Student: The target is a carrier domain-containing protein from Actinomycetes: MTTNDVLRALTPLISAHARHLPATASSALTADTRLEQDLRMDSMAIVHVLEDIEDTFGFAIPDERLAGVYTVGDLVDIVRSTSEAPERVA

The starting nanobody, numbered sequentially along its chain, is: QVQLVESGGGLVRTGGSLRLSCAASGSTVSKQPRKWYRQAPGLQREWIATILSDGLTMYASSVEGRFTGSRENEETVYLYLNNLEPEDTAVYYCEVYDSNERLNYWGQGTQVTVSS

Computed backbone of the complex, before any changes:
């Protein structure tokens, strides 16, 4: 699972909650794009994106990962790290 | 309740092909993404593919170009294994996320054995 694969899947989820989005439908978001400063997302919008990520990629984000979410790249890192570690049904 | 069943494994010669199935039932999981993992004896479980609810797929580099995932419907996904090699011998597991419980479920696995 590459960063670009994750970015492509994340773009529509992030775009659904951004207050300001460049008017480009193609790959305008990069790992360096800042959620608050560049996309004008408040903390509620970010929480909604995280919930959408959980549903889209099929995992629960650990609470300790929620602090330090500032860029699109931080979201990519969350997806890549949890998708590569299998979980078992308890 | 959630039930998840992998099937389609078997014995195949090098260069052969198989189609694995993953059927997950339960209203909380039917549209959820599916992930395929495999585990060879003595090795750690390896992620190989993710099939999103809309059918978009992602692959590990070790299988990209040889394996193809697809979603048949809300409950069933397939993994097509092509150009199989002995190194592909493993138990293949499907994983589904239950968004209501916020937990992942695994099936019993299906054995794939590739002979020379």
């Amino acid at each position: 699972m590459t960063t670009n694969d994750v970015l492509r899947a994340l773009t529509p989820l992030i775009s659904a909650h951004a207050r300001h989005l460049p008017a480009t439908a193609s790959s305008a978001l990069t790992a360096d794009t800042r959620l608050e400063q560049d996309l004008r997302m408040d903390s509620m919008a970010i929480v909604h994106v995280l919930e959408d990520i959980e549903d889209t990629f099929g995992f629960a984000i650990p609470d300790e990962r929620l602090a330090g979410v500032y860029t699109v790249g931080d979201l990519v890192d969350i997806v890549r790290s949890t998708s590569e570690a299998p979980e078992r049904v308890a | 309740q959630v039930q998840l069943v992998e099937s389609g494994g078997g014995l195949v010669r090098t260069g052969g092909s198989l189609r694995l199935s993953c059927a997950a039932s339960g209203s909380t999981v039917s549209k959820q993404p599916r992930k395929w993992y495999r585990q060879a004896p003595g090795l750690q479980r390896e992620w190989i593919a993710t099939i999103l609810s809309d059918g978009l797929t992602m692959y590990a580099s070790s299988v990209e170009g040889r394996f193809t995932g697809s979603r048949e419907n809300e409950e069933t996904v397939y993994l097509y294994l092509n150009n199989l090699e002995p190194e592909d011998t493993a138990v293949y597991y499907c994983e589904v996320y239950d968004s209501n419980e916020r937990l992942n479920y695994w099936g019993q696995g299906t054995q794939v054995t590739v002979s020379s």

Tutor: Every structure and outcome here is a computed prediction, and none is an experimental measurement.

Student: What happens with histidine in place of the binder's Tyr97, in CDR3?

Tutor: Predicted binding is improved, and this variant becomes the baseline. Tyrosine lies against the target's loop residues Gly58, Phe59 and Ala60; histidine keeps the first two. Elsewhere, the binder's Gln44 meets target Pro86 and its Arg45 gains a backbone hydrogen bond with target Glu87, though Pro33 and Asn104 lose contacts. The smaller ring may let the framework settle differently.

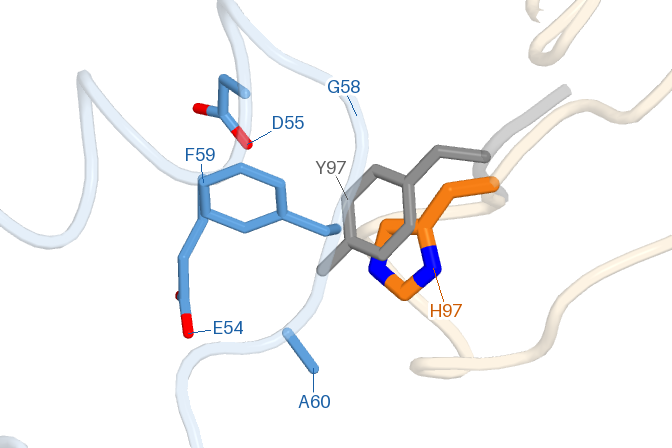
Histidine in place of Tyr97 near target Gly58, Phe59 and Ala60, with the old side chain gray, the new orange and the target blue. In every panel, a dashed line is a polar contact in that particular model; the description keeps to bonds found in a majority of the models.

Student: And lysine in place of Asn104, also in CDR3?

Tutor: Predicted binding is greatly reduced. Asparagine only grazes target Glu87, and although lysine could in principle pair with that acid, the variant has no reliable pose. So faint a contact doesn't explain the loss.

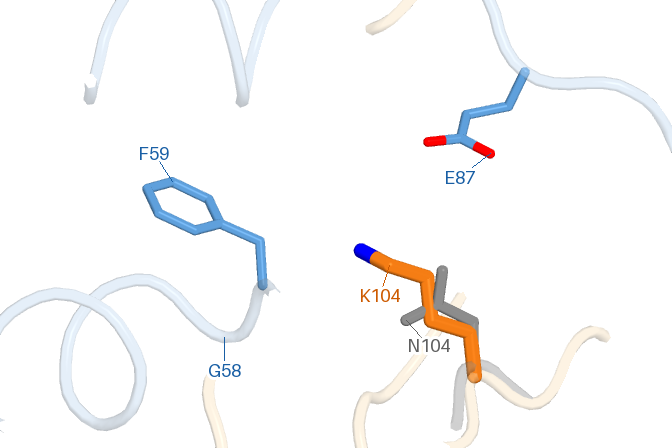
Lysine in place of Asn104, overlaid on the baseline pose, near target Gly58, Phe59 and Glu87.

Student: What about asparagine in place of Ser99 in the same loop?

Tutor: That leaves predicted binding essentially unchanged, so serine stays. Both neutral, polar side chains can donate a hydrogen bond, and both residues form one with target Asp55.

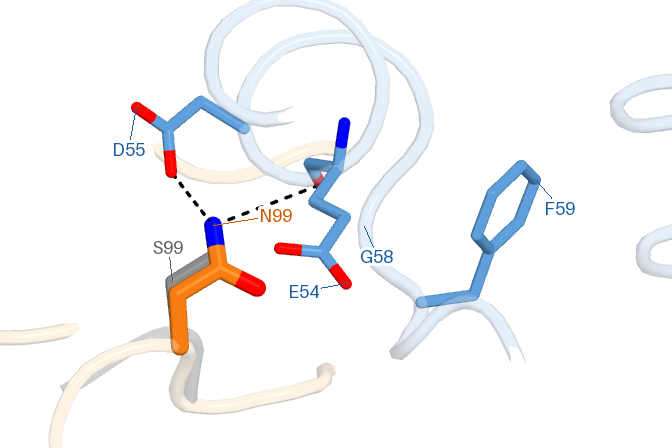
Asparagine in place of Ser99, near target Glu54 and Asp55.

Student: Suppose we put asparagine in place of Lys35 in CDR1, and valine in place of Leu56 in CDR2?

Tutor: Predicted binding is sharply reduced, with no dependable placement on the target. Lysine hydrogen-bonds to the backbone of target Phe57 and Gly58, while leucine just brushes target Ala9. Asparagine may be too short to reach that backbone, but the replacements aren't separated here.

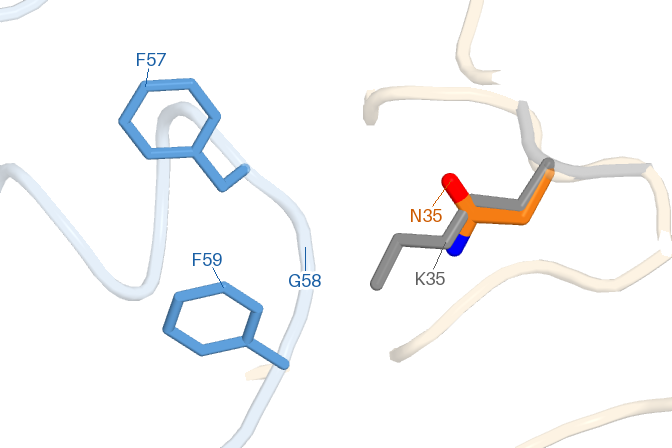
Asparagine in place of Lys35, overlaid on the baseline pose, near target Phe57 and Gly58.

Student: How does lysine in place of Gln32, in CDR1, fare?

Tutor: It improves predicted binding and joins the baseline. Glutamine skims target Asp55, and lysine makes no lasting contact, so contacts don't account for the gain. A positive charge near an acidic patch might help from a distance.

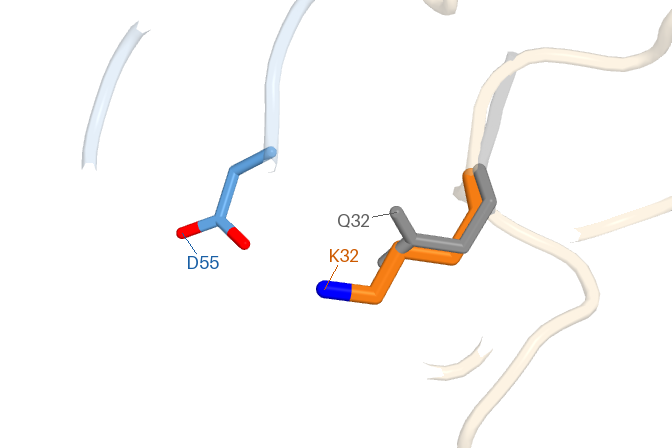
Lysine in place of Gln32, near target Asp55.

Student: What of tyrosine in place of Leu52 in CDR2, with valine in place of His97?

Tutor: Predicted binding is much reduced, and the pose becomes uncertain. Leucine rests on target Thr56 and Phe57, where tyrosine could be too bulky. Valine lacks the ring that covers target Gly58 and Phe59. Either could be responsible.

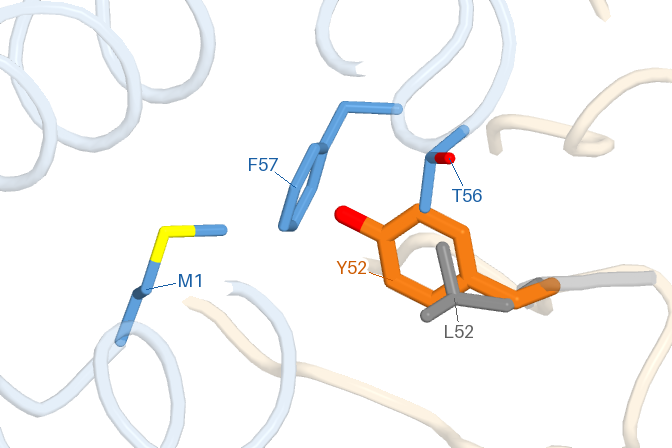
Tyrosine in place of Leu52, overlaid on the baseline pose, near target Thr56 and Phe57.

Student: And phenylalanine in place of both Leu56 and His97?

Tutor: Predicted binding is improved, and both are carried forward. Where leucine hardly reached the target, the binder's Phe56 lies against Asp5 and Arg8 on a target helix. Phe97 covers target Gly58 and Phe59 and regains Ala60. Both rings plausibly bury more surface, though neither can take the credit alone.

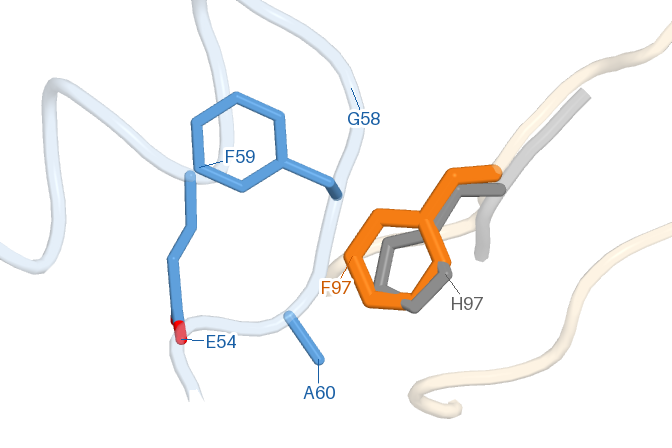
Phenylalanine in place of His97, near target Gly58, Phe59 and Ala60.

Student: What follows from tyrosine in place of Phe56 and valine in place of Met58, both in CDR2?

Tutor: A large reduction in predicted binding, with no trustworthy pose. The binder's long, flexible Met58 spans target Met1, Asp5 and Phe57, which short, branched valine probably cannot. Tyrosine's added hydroxyl might also fit poorly by target Asp5 and Arg8.

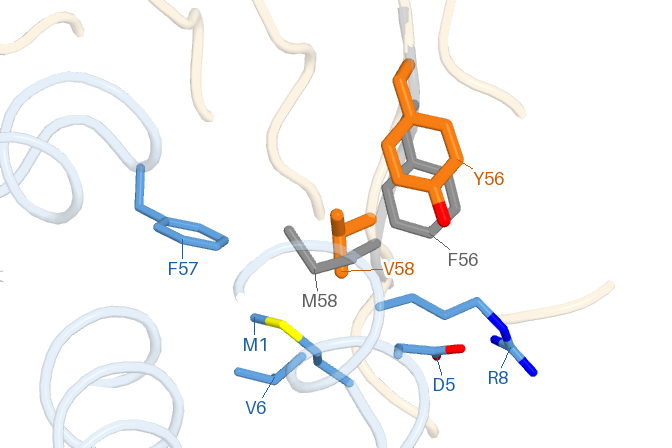
Valine in place of Met58 and tyrosine in place of Phe56, near target Met1, Asp5, Arg8 and Phe57.

Student: How about serine in place of Leu52, with aspartate in place of Ser99?

Tutor: Predicted binding is steeply reduced, and the binder finds no convincing position. Serine offers little of leucine's nonpolar surface to target Thr56 and Phe57. Aspartate puts a negative charge where Ser99 hydrogen-bonds to target Asp55, likely causing repulsion. Both may contribute.

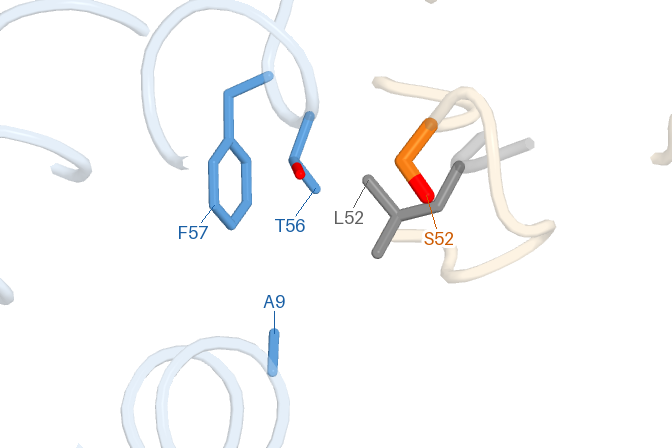
Serine in place of Leu52, near target Thr56 and Phe57.

Student: What does tyrosine in place of Pro33, in CDR1, do?

Tutor: It greatly reduces predicted binding. Tyrosine keeps proline's contacts with target Thr56, Phe57 and Gly58 and adds Asp55. However, the binder's Arg102 loses its salt bridge to target Glu54, and its Gln44 and Trp106 part from target Pro86 and Glu87. The large ring seems to push the rest of the interface out of position.

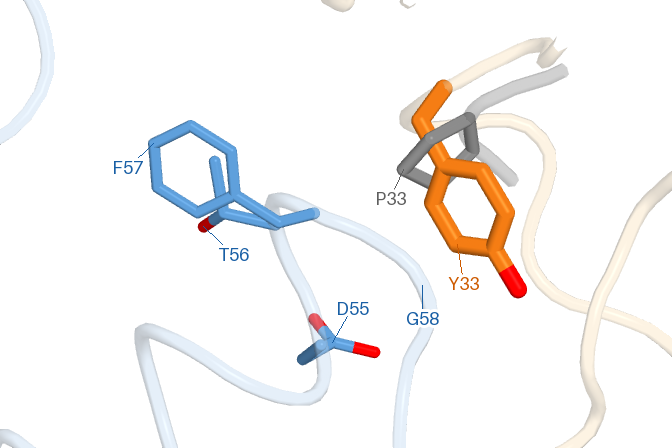
Tyrosine in place of Pro33, near target Asp55, Thr56, Phe57 and Gly58.

Student: And lysine in place of Pro33, with serine in place of Thr50 in CDR2?

Tutor: Here predicted binding is heavily reduced, without a credible pose. Lysine may be too long for proline's spot against target Thr56 to Gly58. Threonine only grazes target Phe57, but losing its methyl group could matter too.

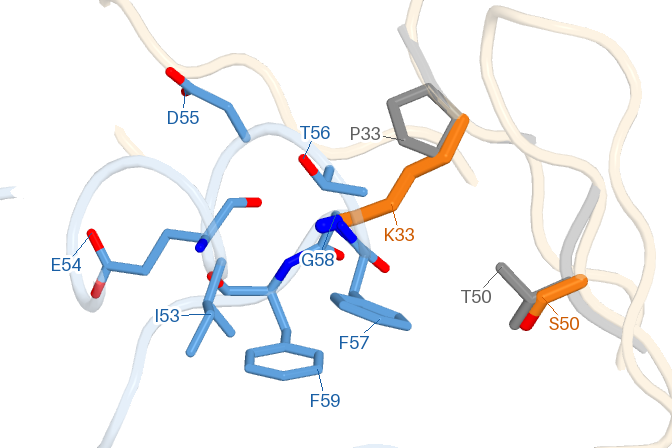
Lysine in place of Pro33 and serine in place of Thr50, overlaid on the baseline pose, near target Thr56, Phe57 and Gly58.

Student: What about threonine in place of Pro33, with valine in place of Asp98 in CDR3?

Tutor: The pair improves predicted binding and enters the baseline. Threonine, similar to proline in size, trades its packing for a hydrogen bond to the backbone of target Thr56. Neither residue at binder position 98 holds a contact, though removing a negative charge may suit this acidic target. Their shares are unknown.

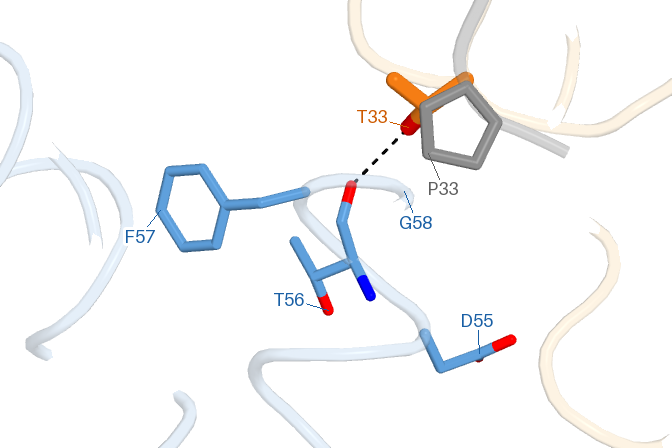
Threonine in place of Pro33, near target Thr56, Phe57 and Gly58.

Student: And methionine in place of Phe97?

Tutor: Predicted binding is greatly reduced. Methionine keeps target Gly58 and Phe59 but loses Ala60, and the binder's Arg45 stops packing against target Glu87. Histidine does well without Ala60, so the likelier lesson is that a flat, rigid ring suits this loop better than a flexible chain.

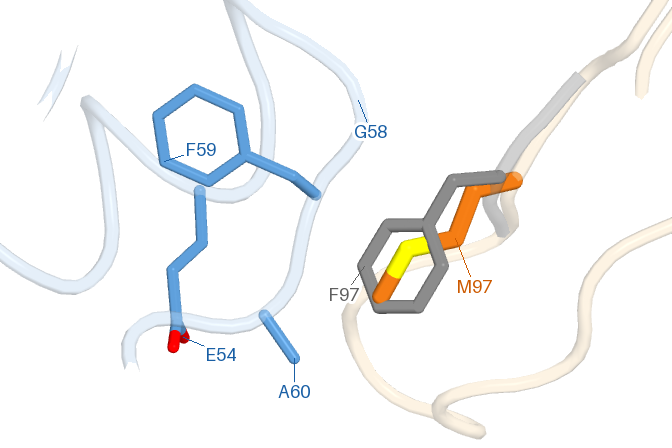
Methionine in place of Phe97, near target Gly58, Phe59 and Ala60.

Student: How does isoleucine in place of Lys35 turn out?

Tutor: Predicted binding is plainly reduced. Isoleucine still touches target Gly58 but has no side-chain donor for its backbone. The binder's Tyr37 and Arg45 lose their packing on target Glu87, Ser99 loses its packing on target Asp55, and Arg45 nears the like-charged target Arg88. Lysine's hydrogen bond appears to help align the interface.

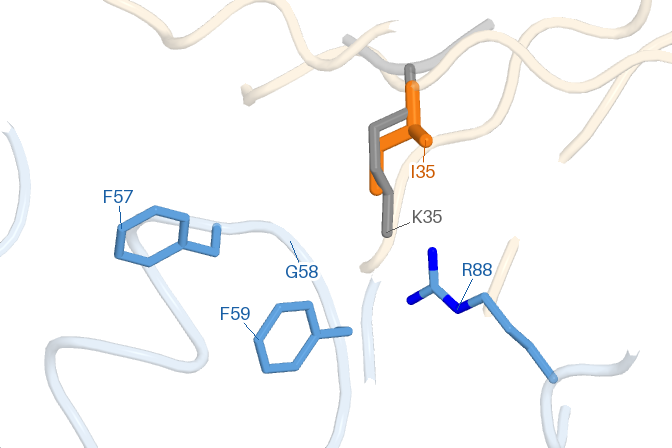
Isoleucine in place of Lys35, near target Phe57, Gly58 and Arg88.

Student: What about methionine in place of Arg34 in CDR1, and valine in place of Ser53 in CDR2?

Tutor: Predicted binding is about the same, and neither is kept. Neither position engages the target steadily before or after, although the binder's Ser99 loses its packing on target Asp55.

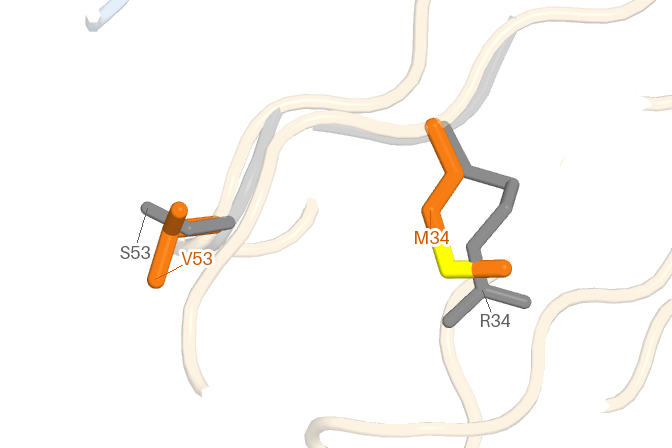
Methionine in place of Arg34 and valine in place of Ser53, with no target residue close enough to draw.

Student: And asparagine in place of Lys31 in CDR1, with serine in place of Asn104?

Tutor: Predicted binding is effectively unchanged, so the baseline stands. Old and new residues alike lack stable target contacts. Position 104 seems to accept a small neutral residue, unlike the earlier lysine.

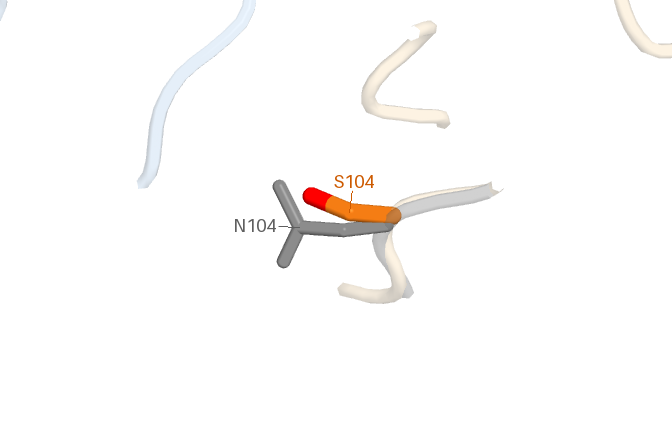
Serine in place of Asn104, with no target residue close enough to draw.

Student: What happens with aspartate in place of Leu52 and leucine in place of Ser99?

Tutor: Predicted binding is severely reduced, and no clear pose emerges. Aspartate puts a charge where leucine packs against target Thr56, while leucine's side chain cannot replace serine's hydrogen bond to target Asp55. Either mismatch might suffice.

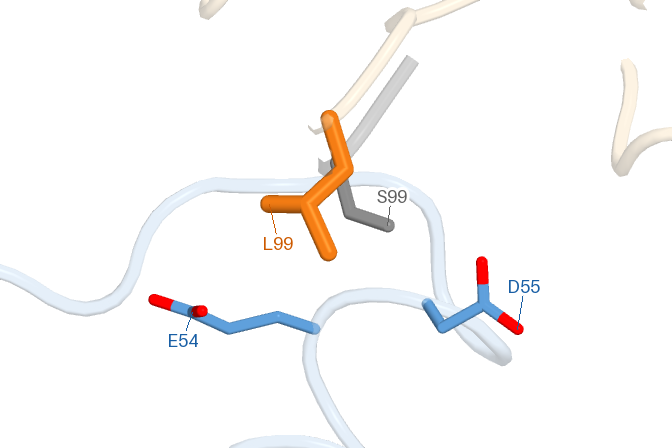
Leucine in place of Ser99, overlaid on the baseline pose, near target Glu54 and Asp55.

Student: Which design is best overall?

Tutor: The baseline carrying Lys32, Thr33, Phe56, Phe97 and Val98. Its predicted binding is greatly improved over the start, and its modelled interface is confident.

Its sequence is: QVQLVESGGGLVRTGGSLRLSCAASGSTVSKKTRKWYRQAPGLQREWIATILSDGFTMYASSVEGRFTGSRENEETVYLYLNNLEPEDTAVYYCEVFVSNERLNYWGQGTQVTVSS

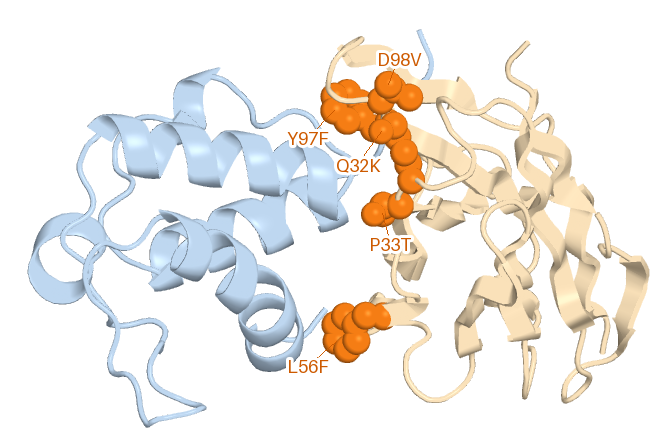
The final complex, target pale blue and binder pale orange, with side chains that differ from the start as orange spheres.

Student: So what does this target want from a binder?

Tutor: The predictions favor a close fit around target Glu54 to Ala60. On the binder, that means compact Thr33 and long Lys35 hydrogen-bonding to target backbone, a ring such as phenylalanine at 97, a small neutral donor at 99 for target Asp55, and Arg102 paired with target Glu54. They also favor nonpolar Leu52 on target Thr56, with the binder's Phe56 and Met58 covering the target's amino-terminal region, though these three change only in paired replacements. The framework's Tyr37, Gln44, Arg45, Trp47 and Trp106 hold the target's tail, from Ser83 to Glu87.

They disfavor bulk at binder position 33, losing the lysine at 35 or the ring at 97, and lysine at 104. Less certainly, they argue against shortening Met58, replacing Leu52 with something polar or larger, and putting an acidic or greasy side chain at 99.